What makes a nanobody suit a DUF3775 domain-containing protein

The target, a DUF3775 domain-containing protein from Roseobacter (possibly one domain of it): MLEISTRKIARVILLTREYGPDSVNLSDYISGLNDDEKASLVALMWVGRDSFDVSELEYAKEEARREASAPTENYLSGIPGLAEHLENGLDLLGIDVTDVEDNL
The binder, a nanobody, as it stands at the outset: QVQLQESGGGLVQAGGSLRLSCTASGRISIINLVGWFRQAPGKEREFVATVTWFAGNTDYADSVKGRFTISRDNAKNTVYLQMNSLKPEDTAVYYCAALHIYARNLGEEYDYWGQGTQVTVSS

Modelled complex:
């Protein structure tokens, strides 16, 4: 399961859309997440861009932890369509987008 | 590091079929996409088909849609390209290639390449 709250995911999506994926605002926010949250965020993006099936989420999280050779914020800032991938991942996991919007 | 080995190429008559195989070895966990590319003499290498290694999602070049099918058997670490209704224009060296899971853009240059297998379609 995701080890990051839907509120934090929604914050990443919002920051990406408001400031761009390569912004200091986004990278500062991501850099403050713990390692489990960062791994979940990367894995969610990979599921959302169809690199992993939803059933492979735990395997994807483990791969994201193991391959932390670059800071997560630097990796994700270079991903075209990051917000779209995160939203697609939430949809594939059956997480209600309405709930994600409640406290932004 | 990932190594890719193609097989199944050969000579076939127009209208015929061939099945190419691409077997992966090494660090399988780092593969994102596996694709087939082809290069005819004097032409640029062109995209043929891809499949996402884990999710199984496929994509095809317009020139092969309806004739070629890409599939995977992850138990065998193998991707197949079933080529039906072959035309002389399909004559090329076919390359298997794999994209690293940490690639930022799925349209990037692929990281790992096989040696290629010749497909020749006679008229």
């Amino acid at each position: 399961m995701l080890e990051i709250s839907t509120r934090k995911i929604a914050r990443v999506i919002l920051l990406t859309r408001e400031y761009g994926p390569d912004s200091v605002n986004l990278s500062d926010y991501i850099s403050g997440l713990n390692d489990d949250e960062k791994a979940s965020l990367v894995a969610l993006m990979w599921v959302g861009r169809d690199s992993f099936d939803v059933s492979e989420l735990e395997y994807a999280k483990e791969e994201a932890r193991r391959e932390a050779s670059a800071p997560t914020e630097n990796y994700l800032s270079g991903i075209p369509g990051l917000a779209e991938h995160l939203e697609n991942g939430l949809d594939l996991l059956g997480i209600d987008v309405t709930d994600v919007e409640d406290n932004l | 590091q990932v190594q890719l080995q193609e097989s199944g190429g050969g000579l076939v008559q127009a209208g015929g079929s061939l099945r190419l195989s691409c077997t992966a070895s090494g660090r399988i966990s780092i593969i994102n996409l596996v694709g087939w590319f082809r290069q005819a003499p004097g032409k640029e290498r062109e995209f043929v088909a891809t499949v996402t290694w884990f999710a199984g999602n496929t994509d095809y070049a317009d020139s092969v849609k309806g004739r070629f099918t890409i599939s995977r058997d992850n138990a065998k670490n193998t991707v197949y390209l079933q080529m039906n209704s072959l035309k002389p224009e399909d004559t090329a060296v076919y390359y298997c290639a794999a994209l690293h899971i940490y690639a930022r853009n799925l349209g990037e240059e692929y990281d790992y390449w096989g040696q290629g297998t010749q497909v020749t379609v006679s008229s």

Where on the target does this nanobody sit? It sits on a patch made of helices and the loops between them. Trp46 and Arg49 lie on one helix, followed by a loop running from Asp50 to Asp53. Glu63, Arg66 and Glu67 form a charged stretch on another helix, and beyond them come Ala68 to Ala70, Tyr75, Gly78, Ile79 and Pro80. So the surface offers greasy rings, acids and a few arginines side by side. The binder reaches it with its three variable loops, CDR1, CDR2 and CDR3, and residues in both chains are counted straight along the sequence. Everything said here about structure and binding is computed by a prediction model, not measured, and real binding may differ.

What happens if binder Leu106, in CDR3, becomes an acid, L106E? This candidate is predicted to bind more tightly, and it becomes the best design so far. Leu106 packs against target Arg49, whereas Glu106 makes no lasting contact. The gains appear elsewhere: Ala55 now packs on Asp50, His100 on Glu67 and Tyr102 on Ala64. An acid near a basic arginine may be favorable, but the contacts show no direct bond between them.

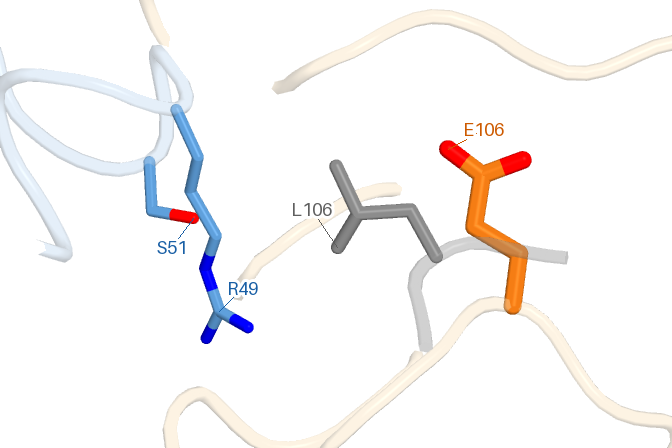
L106E in close-up, with the old side chain gray, the new one orange, and target residues Arg49 and Ser51 blue. Here and below, any dashes link polar atoms that lie close in one sampled model; the text counts only contacts that most of the models share.

Can CDR3 take two replacements at once, I101Y and R104E? The pair is expected to hurt badly, so the best design so far stays. Ile101 packs on Trp46, Ser51 and Phe52, and its backbone hydrogen-bonds to Trp46 and Arg49. The Arg104 side chain bonds to the backbone of Asn74 and Tyr75 and packs on Tyr75, Gly78 and Ile79. With both replaced, the model finds no reliable placement for the binder. Tyrosine is bulkier than isoleucine and may crowd its spot, though the pair cannot be separated.

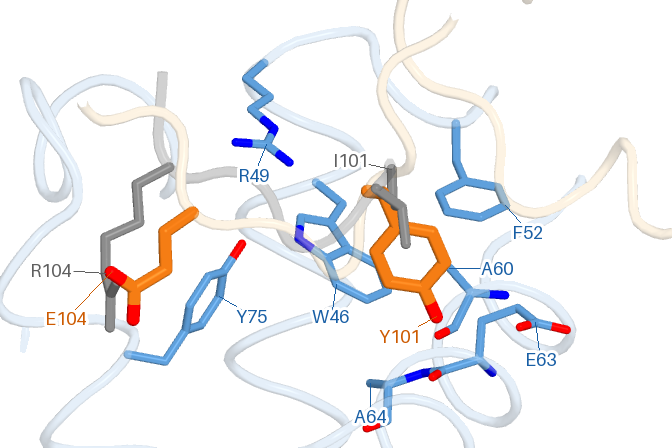
I101Y and R104E, laid onto the earlier design's pose, near target residues Trp46, Arg49, Phe52 and Tyr75.

What if I101Y is paired instead with F54H, in CDR2? This candidate is predicted to bind more weakly, and it is set aside. Phe54 packs on Ser51, Phe52 and Glu56, while Ile101 holds the contacts just described. Neither new residue can be placed with confidence. Histidine is smaller and more polar than phenylalanine, so it may offer Phe52 a poorer surface, but Tyr101 could equally be at fault.

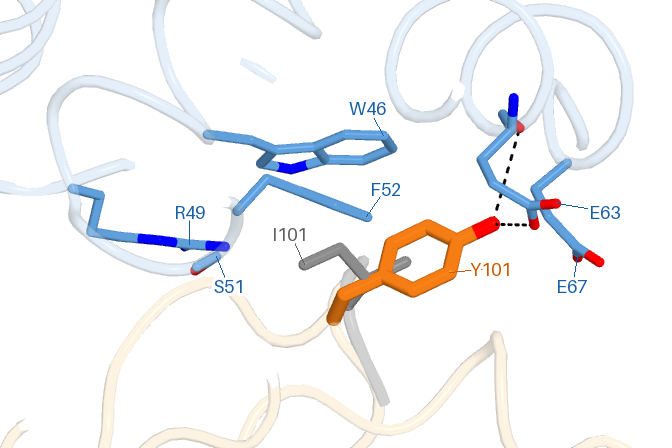
I101Y in close-up, near target residues Trp46, Arg49, Ser51, Phe52, Glu63 and Glu67.

Does CDR1 accept R27K, which keeps the positive charge, together with I30Y? The candidate is expected to hurt a great deal, and it is not kept. Arg27 forms salt bridges with Glu63 and Glu67, despite the like charge of Arg66 close by, and Ile30 packs on Glu67. After the change, the model no longer gives a dependable pose. Lysine carries its charge on a smaller end group than arginine, so it may serve two acids less well; the share due to Tyr30 is unknown.

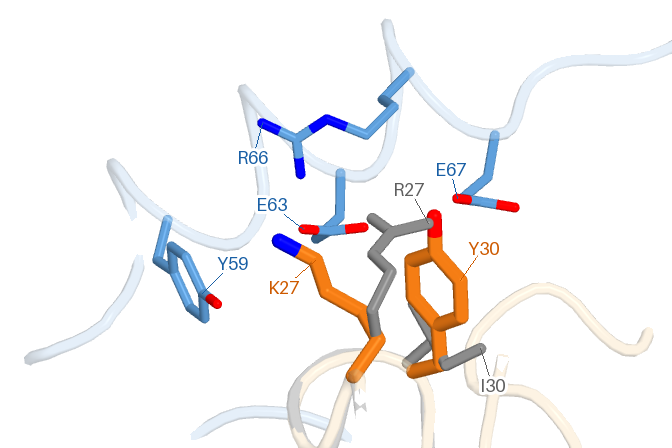
R27K and I30Y, laid onto the earlier design's pose, near target residues Tyr59, Glu63, Arg66 and Glu67.

How about a larger ring and two new charges: F54W, I101R and Y102R? Together they are predicted to bind far more weakly, so the best design so far is unchanged. Tyr102 packs on Trp46, Ala64, Glu67, Ala68 and Tyr75, and its side chain bonds to the backbone of Ala64. Phe54 and Ile101 keep their places around Phe52. None of the three newcomers gets a trustworthy position. One likely difficulty is Arg101, which puts a charge where isoleucine offers greasy surface to Trp46 and Phe52.

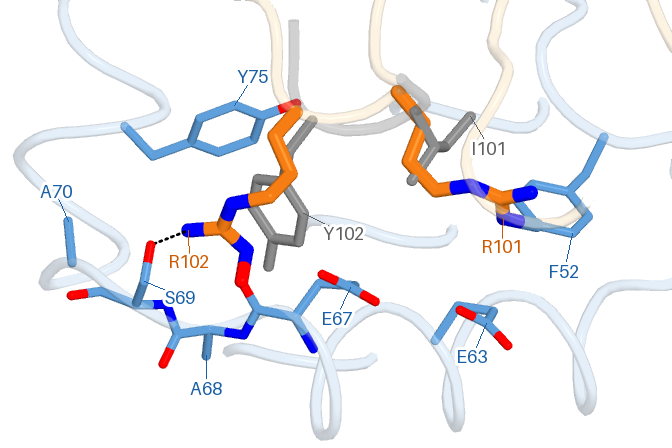
I101R and Y102R in close-up, near target residues Phe52, Glu67, Ala70 and Tyr75.

What do four replacements do together: T52I and F54Y in CDR2, Y102W and E106F in CDR3? The candidate is expected to help, and it becomes the best design so far. Thr52 only grazes Asp50, while Ile52 packs on Asp50 and Ser51. Tyr54 keeps Phe52 and Glu56 but gives up Ser51. Trp102 loses the bond to Ala64's backbone and the contact with Ala68, yet it gains Val42. Phe106 packs on Arg49, where Glu106 has no steady partner. Added greasy surface may explain the gain, but no single replacement can claim it.

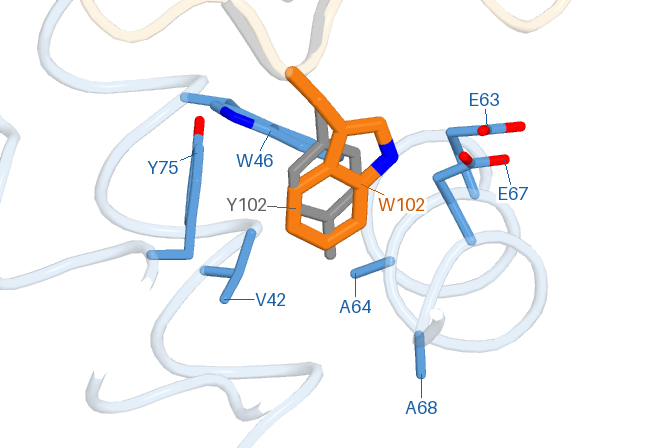
Y102W in close-up, near target residues Val42, Trp46, Ala64, Glu67 and Tyr75.

Would N57T, I101V and R104F improve matters further? This candidate is predicted to bind more weakly, and it goes no further. Asn57 merely brushes Asp50, whereas Thr57 hydrogen-bonds to it. Val101 keeps every contact of Ile101: Trp46, Phe52, Glu63 and the backbone bond to Arg49. Phe104 keeps the packing on Tyr75, Gly78 and Ile79, loses the side-chain bonds to the backbone of Asn74 and Tyr75, and gains a backbone bond to Arg49. Asn32 also packs on Ser51. On balance, these contacts do not explain the decline.

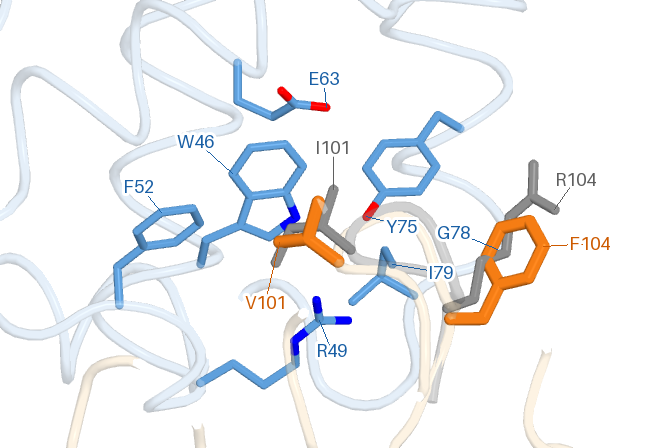
I101V and R104F in close-up, near target residues Trp46, Arg49, Phe52, Tyr75, Gly78 and Ile79.

What follows from I30Y, I52S, W102V and F106Q, spread over all three loops? The set is expected to hurt severely, and the best design so far stands. Ile30 lightly touches Glu63 and Glu67, Ile52 packs on Asp50 and Ser51, Trp102 spans Val42 to Tyr75, and Phe106 covers Arg49. The model cannot say with confidence where the replacements go. Serine is smaller and more polar than isoleucine, so position 52 may lose useful packing, though any of the four could matter.

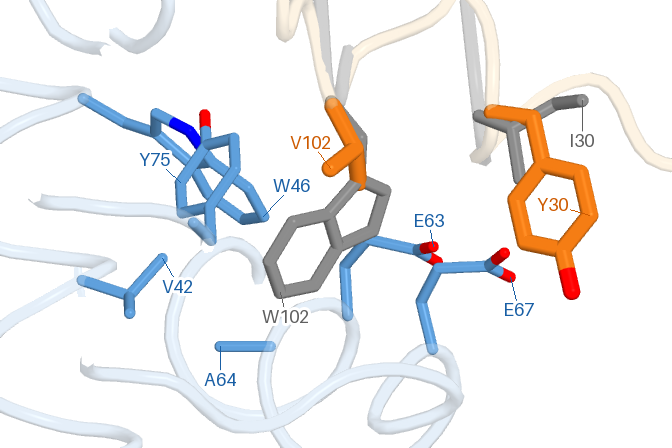
I30Y and W102V, laid onto the earlier design's pose, near target residues Val42, Trp46, Glu63, Ala64, Glu67 and Tyr75.

And if the four are I52K, A103P, N105D and F106I? This candidate, too, is predicted to bind far more weakly and is dropped. Ala103 contributes through its backbone, which hydrogen-bonds to Arg49, and Asn105 packs on Pro80. Ile52 and Phe106 hold their packing on the Asp50 loop and on Arg49. No firm pose remains afterwards. Proline restricts the backbone, which may suit position 103 poorly, but the other three replacements blur the verdict.

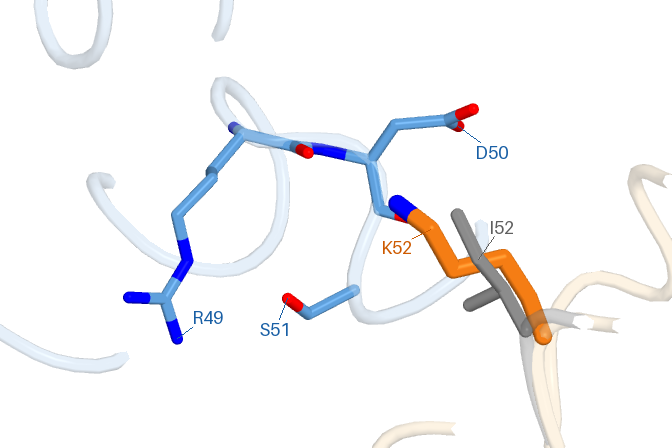
I52K in close-up, near target residues Arg49, Asp50 and Ser51.

Can the binder give up a charge in CDR3, with R104L, while also taking I28T and N57S? The answer is that the trio is expected to help, and it becomes the best design so far. Leu104 drops the bonds to the backbone of Asn74 and Tyr75 and the contact with Ile79, but it still packs on Tyr75 and Gly78. Ser57 gains a hydrogen bond to Asp50. Residue 28 has no steady contact before or after. An uncharged, greasy leucine may suit the Tyr75 surface, though the gain belongs to the three together.

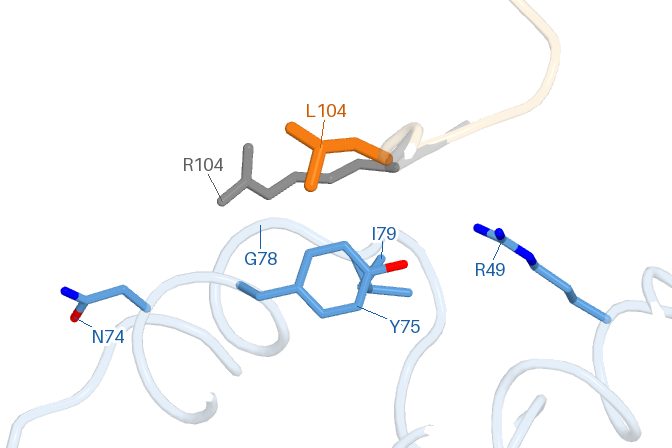
R104L in close-up, near target residues Arg49, Asn74, Tyr75, Gly78 and Ile79.

What if position 101 takes an acid, I101E, while CDR1 loses a side chain through I30G? This candidate is predicted to bind far more weakly, and it is not adopted. Ile101 packs on Trp46 and Phe52 and bonds to Arg49 through its backbone; Ile30 only skims Glu63 and Glu67. The altered binder has no settled position in the model. Glu101 may fail because it replaces greasy surface with charge beside two aromatic rings, although Gly30 shares the suspicion.

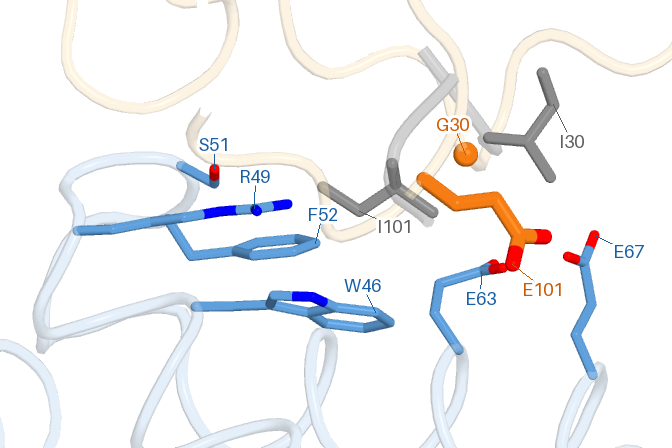
I30G and I101E, laid onto the earlier design's pose, near target residues Trp46, Arg49, Phe52, Glu63 and Glu67.

Do gentler replacements fare differently, say S29T, I30L and Y54F? They are expected to hurt, and the best design so far holds its place. Ser29 hydrogen-bonds to Glu63, but Thr29 packs on Tyr59 instead. Leu30 touches Glu63 and Glu67 as faintly as Ile30 does, and Phe54 keeps the packing of Tyr54 on Phe52, Glu56 and Tyr59. The lost polar contact with an acid is the clearest difference and may be the reason, but the three arrive together.

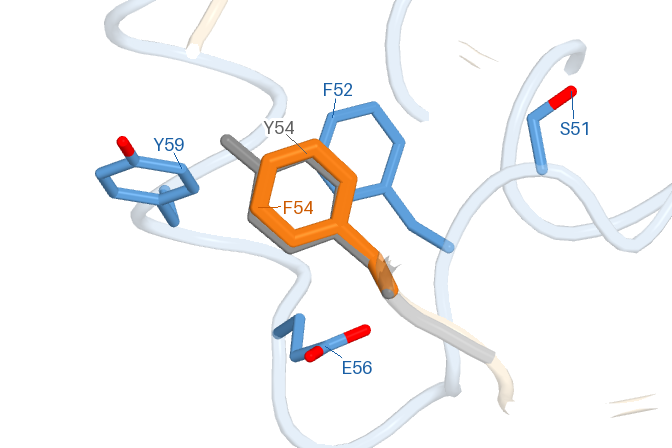
Y54F in close-up, near target residues Ser51, Phe52, Glu56 and Tyr59.

How much can one small replacement matter, such as A103S alone? This one is predicted to bind far more weakly, and it is rejected. Because it stands alone, the effect belongs to it. The backbone bond from residue 103 to Arg49 disappears, leaving Ser103 with only slight touches on Arg49 and Tyr75. Leu104 gains Ile79, while Asn105 loses Pro80. Serine is a little larger and more polar than alanine, and that may be enough to disturb a close fit.

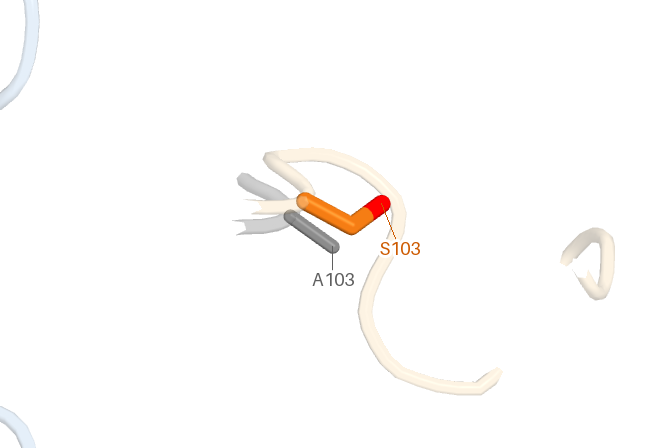
A103S in close-up, with no target residue close enough to be drawn.

Should the large ring at 102 give way to a charge, W102R, alongside N105S? The pair is expected to help, and it becomes the best design so far. Trp102 packs on Val42, Trp46, Ala64, Glu67 and Tyr75. Arg102 keeps only Glu67 and Tyr75 from that list, but its side chain hydrogen-bonds to the backbone of Glu67 and Ala70. Ser105 touches Arg49 and Pro80 lightly, where Asn105 packs on Pro80. Elsewhere, Ile30 now packs on Glu67 and Leu104 on Ile79. A positive side chain beside acidic Glu67 is a plausible advantage, not separable from N105S.

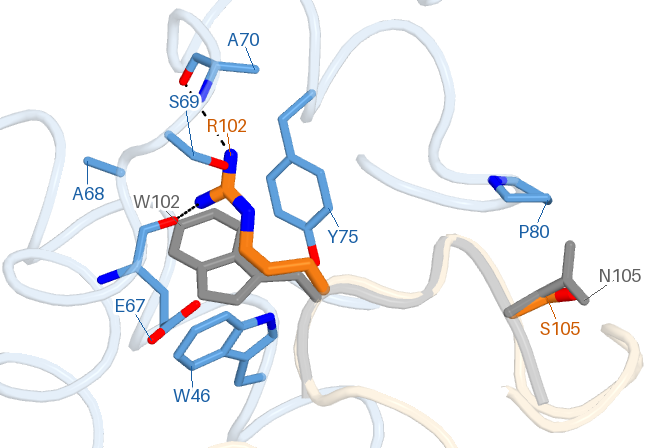
W102R and N105S in close-up, near target residues Trp46, Glu67, Ala70, Tyr75 and Pro80.

What becomes of CDR2 under I52Y, Y54T and A55H, with R102N added in CDR3? The candidate is predicted to bind far more weakly, so nothing is carried forward. Ile52 packs on Ser51, Tyr54 on Phe52, and Ala55 on Asp50 and Phe52, while Arg102 holds the contacts it has just gained. The model offers no dependable pose for the replacements. Threonine has no aromatic ring to set against Phe52, which may count against it, but four changes at once leave the cause open.

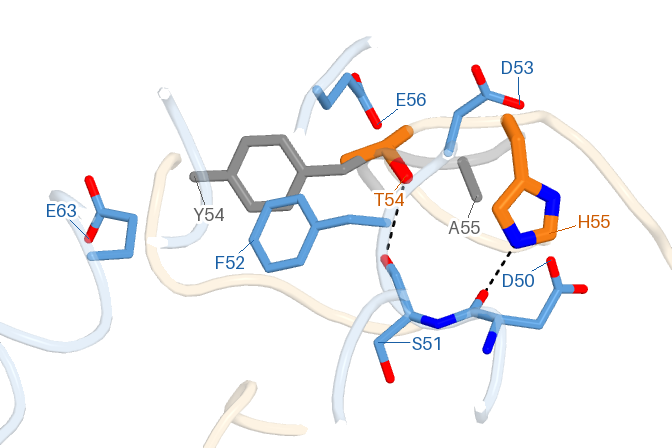
Y54T and A55H in close-up, near target residues Asp50, Ser51, Phe52, Asp53 and Glu56.

Can Asn32, in CDR1, be exchanged for a longer, charged residue, N32K? On its own, this replacement is expected to hurt badly, and the best design so far remains. Asn32 hydrogen-bonds to Ser51; for Lys32 the model gives no reliable placement. Lysine is longer than asparagine and positively charged, so it may not fit where a compact, neutral side chain does.

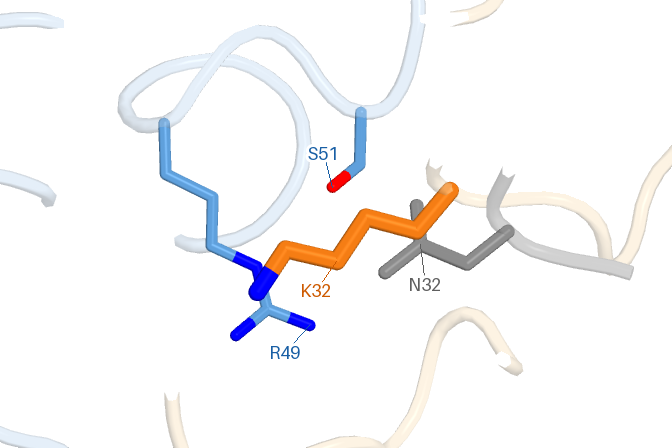
N32K in close-up, near target residues Arg49 and Ser51.

Which design comes out ahead overall? It is the one that takes W102R and N105S on top of the earlier accepted replacements, and it is predicted to bind far more tightly than the starting nanobody. Its sequence: QVQLQESGGGLVQAGGSLRLSCTASGRTSIINLVGWFRQAPGKEREFVATVIWYAGSTDYADSVKGRFTISRDNAKNTVYLQMNSLKPEDTAVYYCAALHIRALSFGEEYDYWGQGTQVTVSS

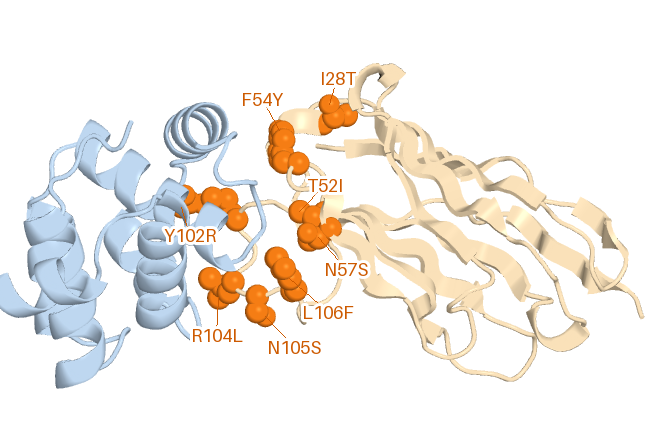
The whole final complex, target pale blue and binder pale orange, with the side chains that differ from the start shown as orange spheres.

What, then, does this target want from a binder? The predictions favor a small, greasy core in CDR3. Position 101 favors isoleucine against Trp46 and Phe52; tyrosine, arginine and glutamate there all appear in losing candidates, though never alone. Position 103 favors alanine, whose backbone meets Arg49, and the serine result is direct evidence. Position 32 favors asparagine, bonded to Ser51, and the lysine result is equally direct.

Other positions carry more doubt, because their replacements come in groups. Position 102 accepts tyrosine, tryptophan or arginine in leading designs, with arginine in the final one; valine and asparagine appear only in losing groups. Position 104 favors leucine beside Tyr75, although arginine also serves for a time. Position 54 favors tyrosine or phenylalanine against Phe52, and position 52 favors isoleucine over serine, lysine or tyrosine. Position 106 ends with phenylalanine on Arg49, yet glutamate improves on leucine there, so greasiness is not the whole story.

In CDR1, the predictions favor keeping Arg27 for the acids, Ser29 for Glu63 and Ile30 beside Glu67. What they advise against is charge at position 101, extra bulk or stiffness at 103, and a long charged side chain at 32.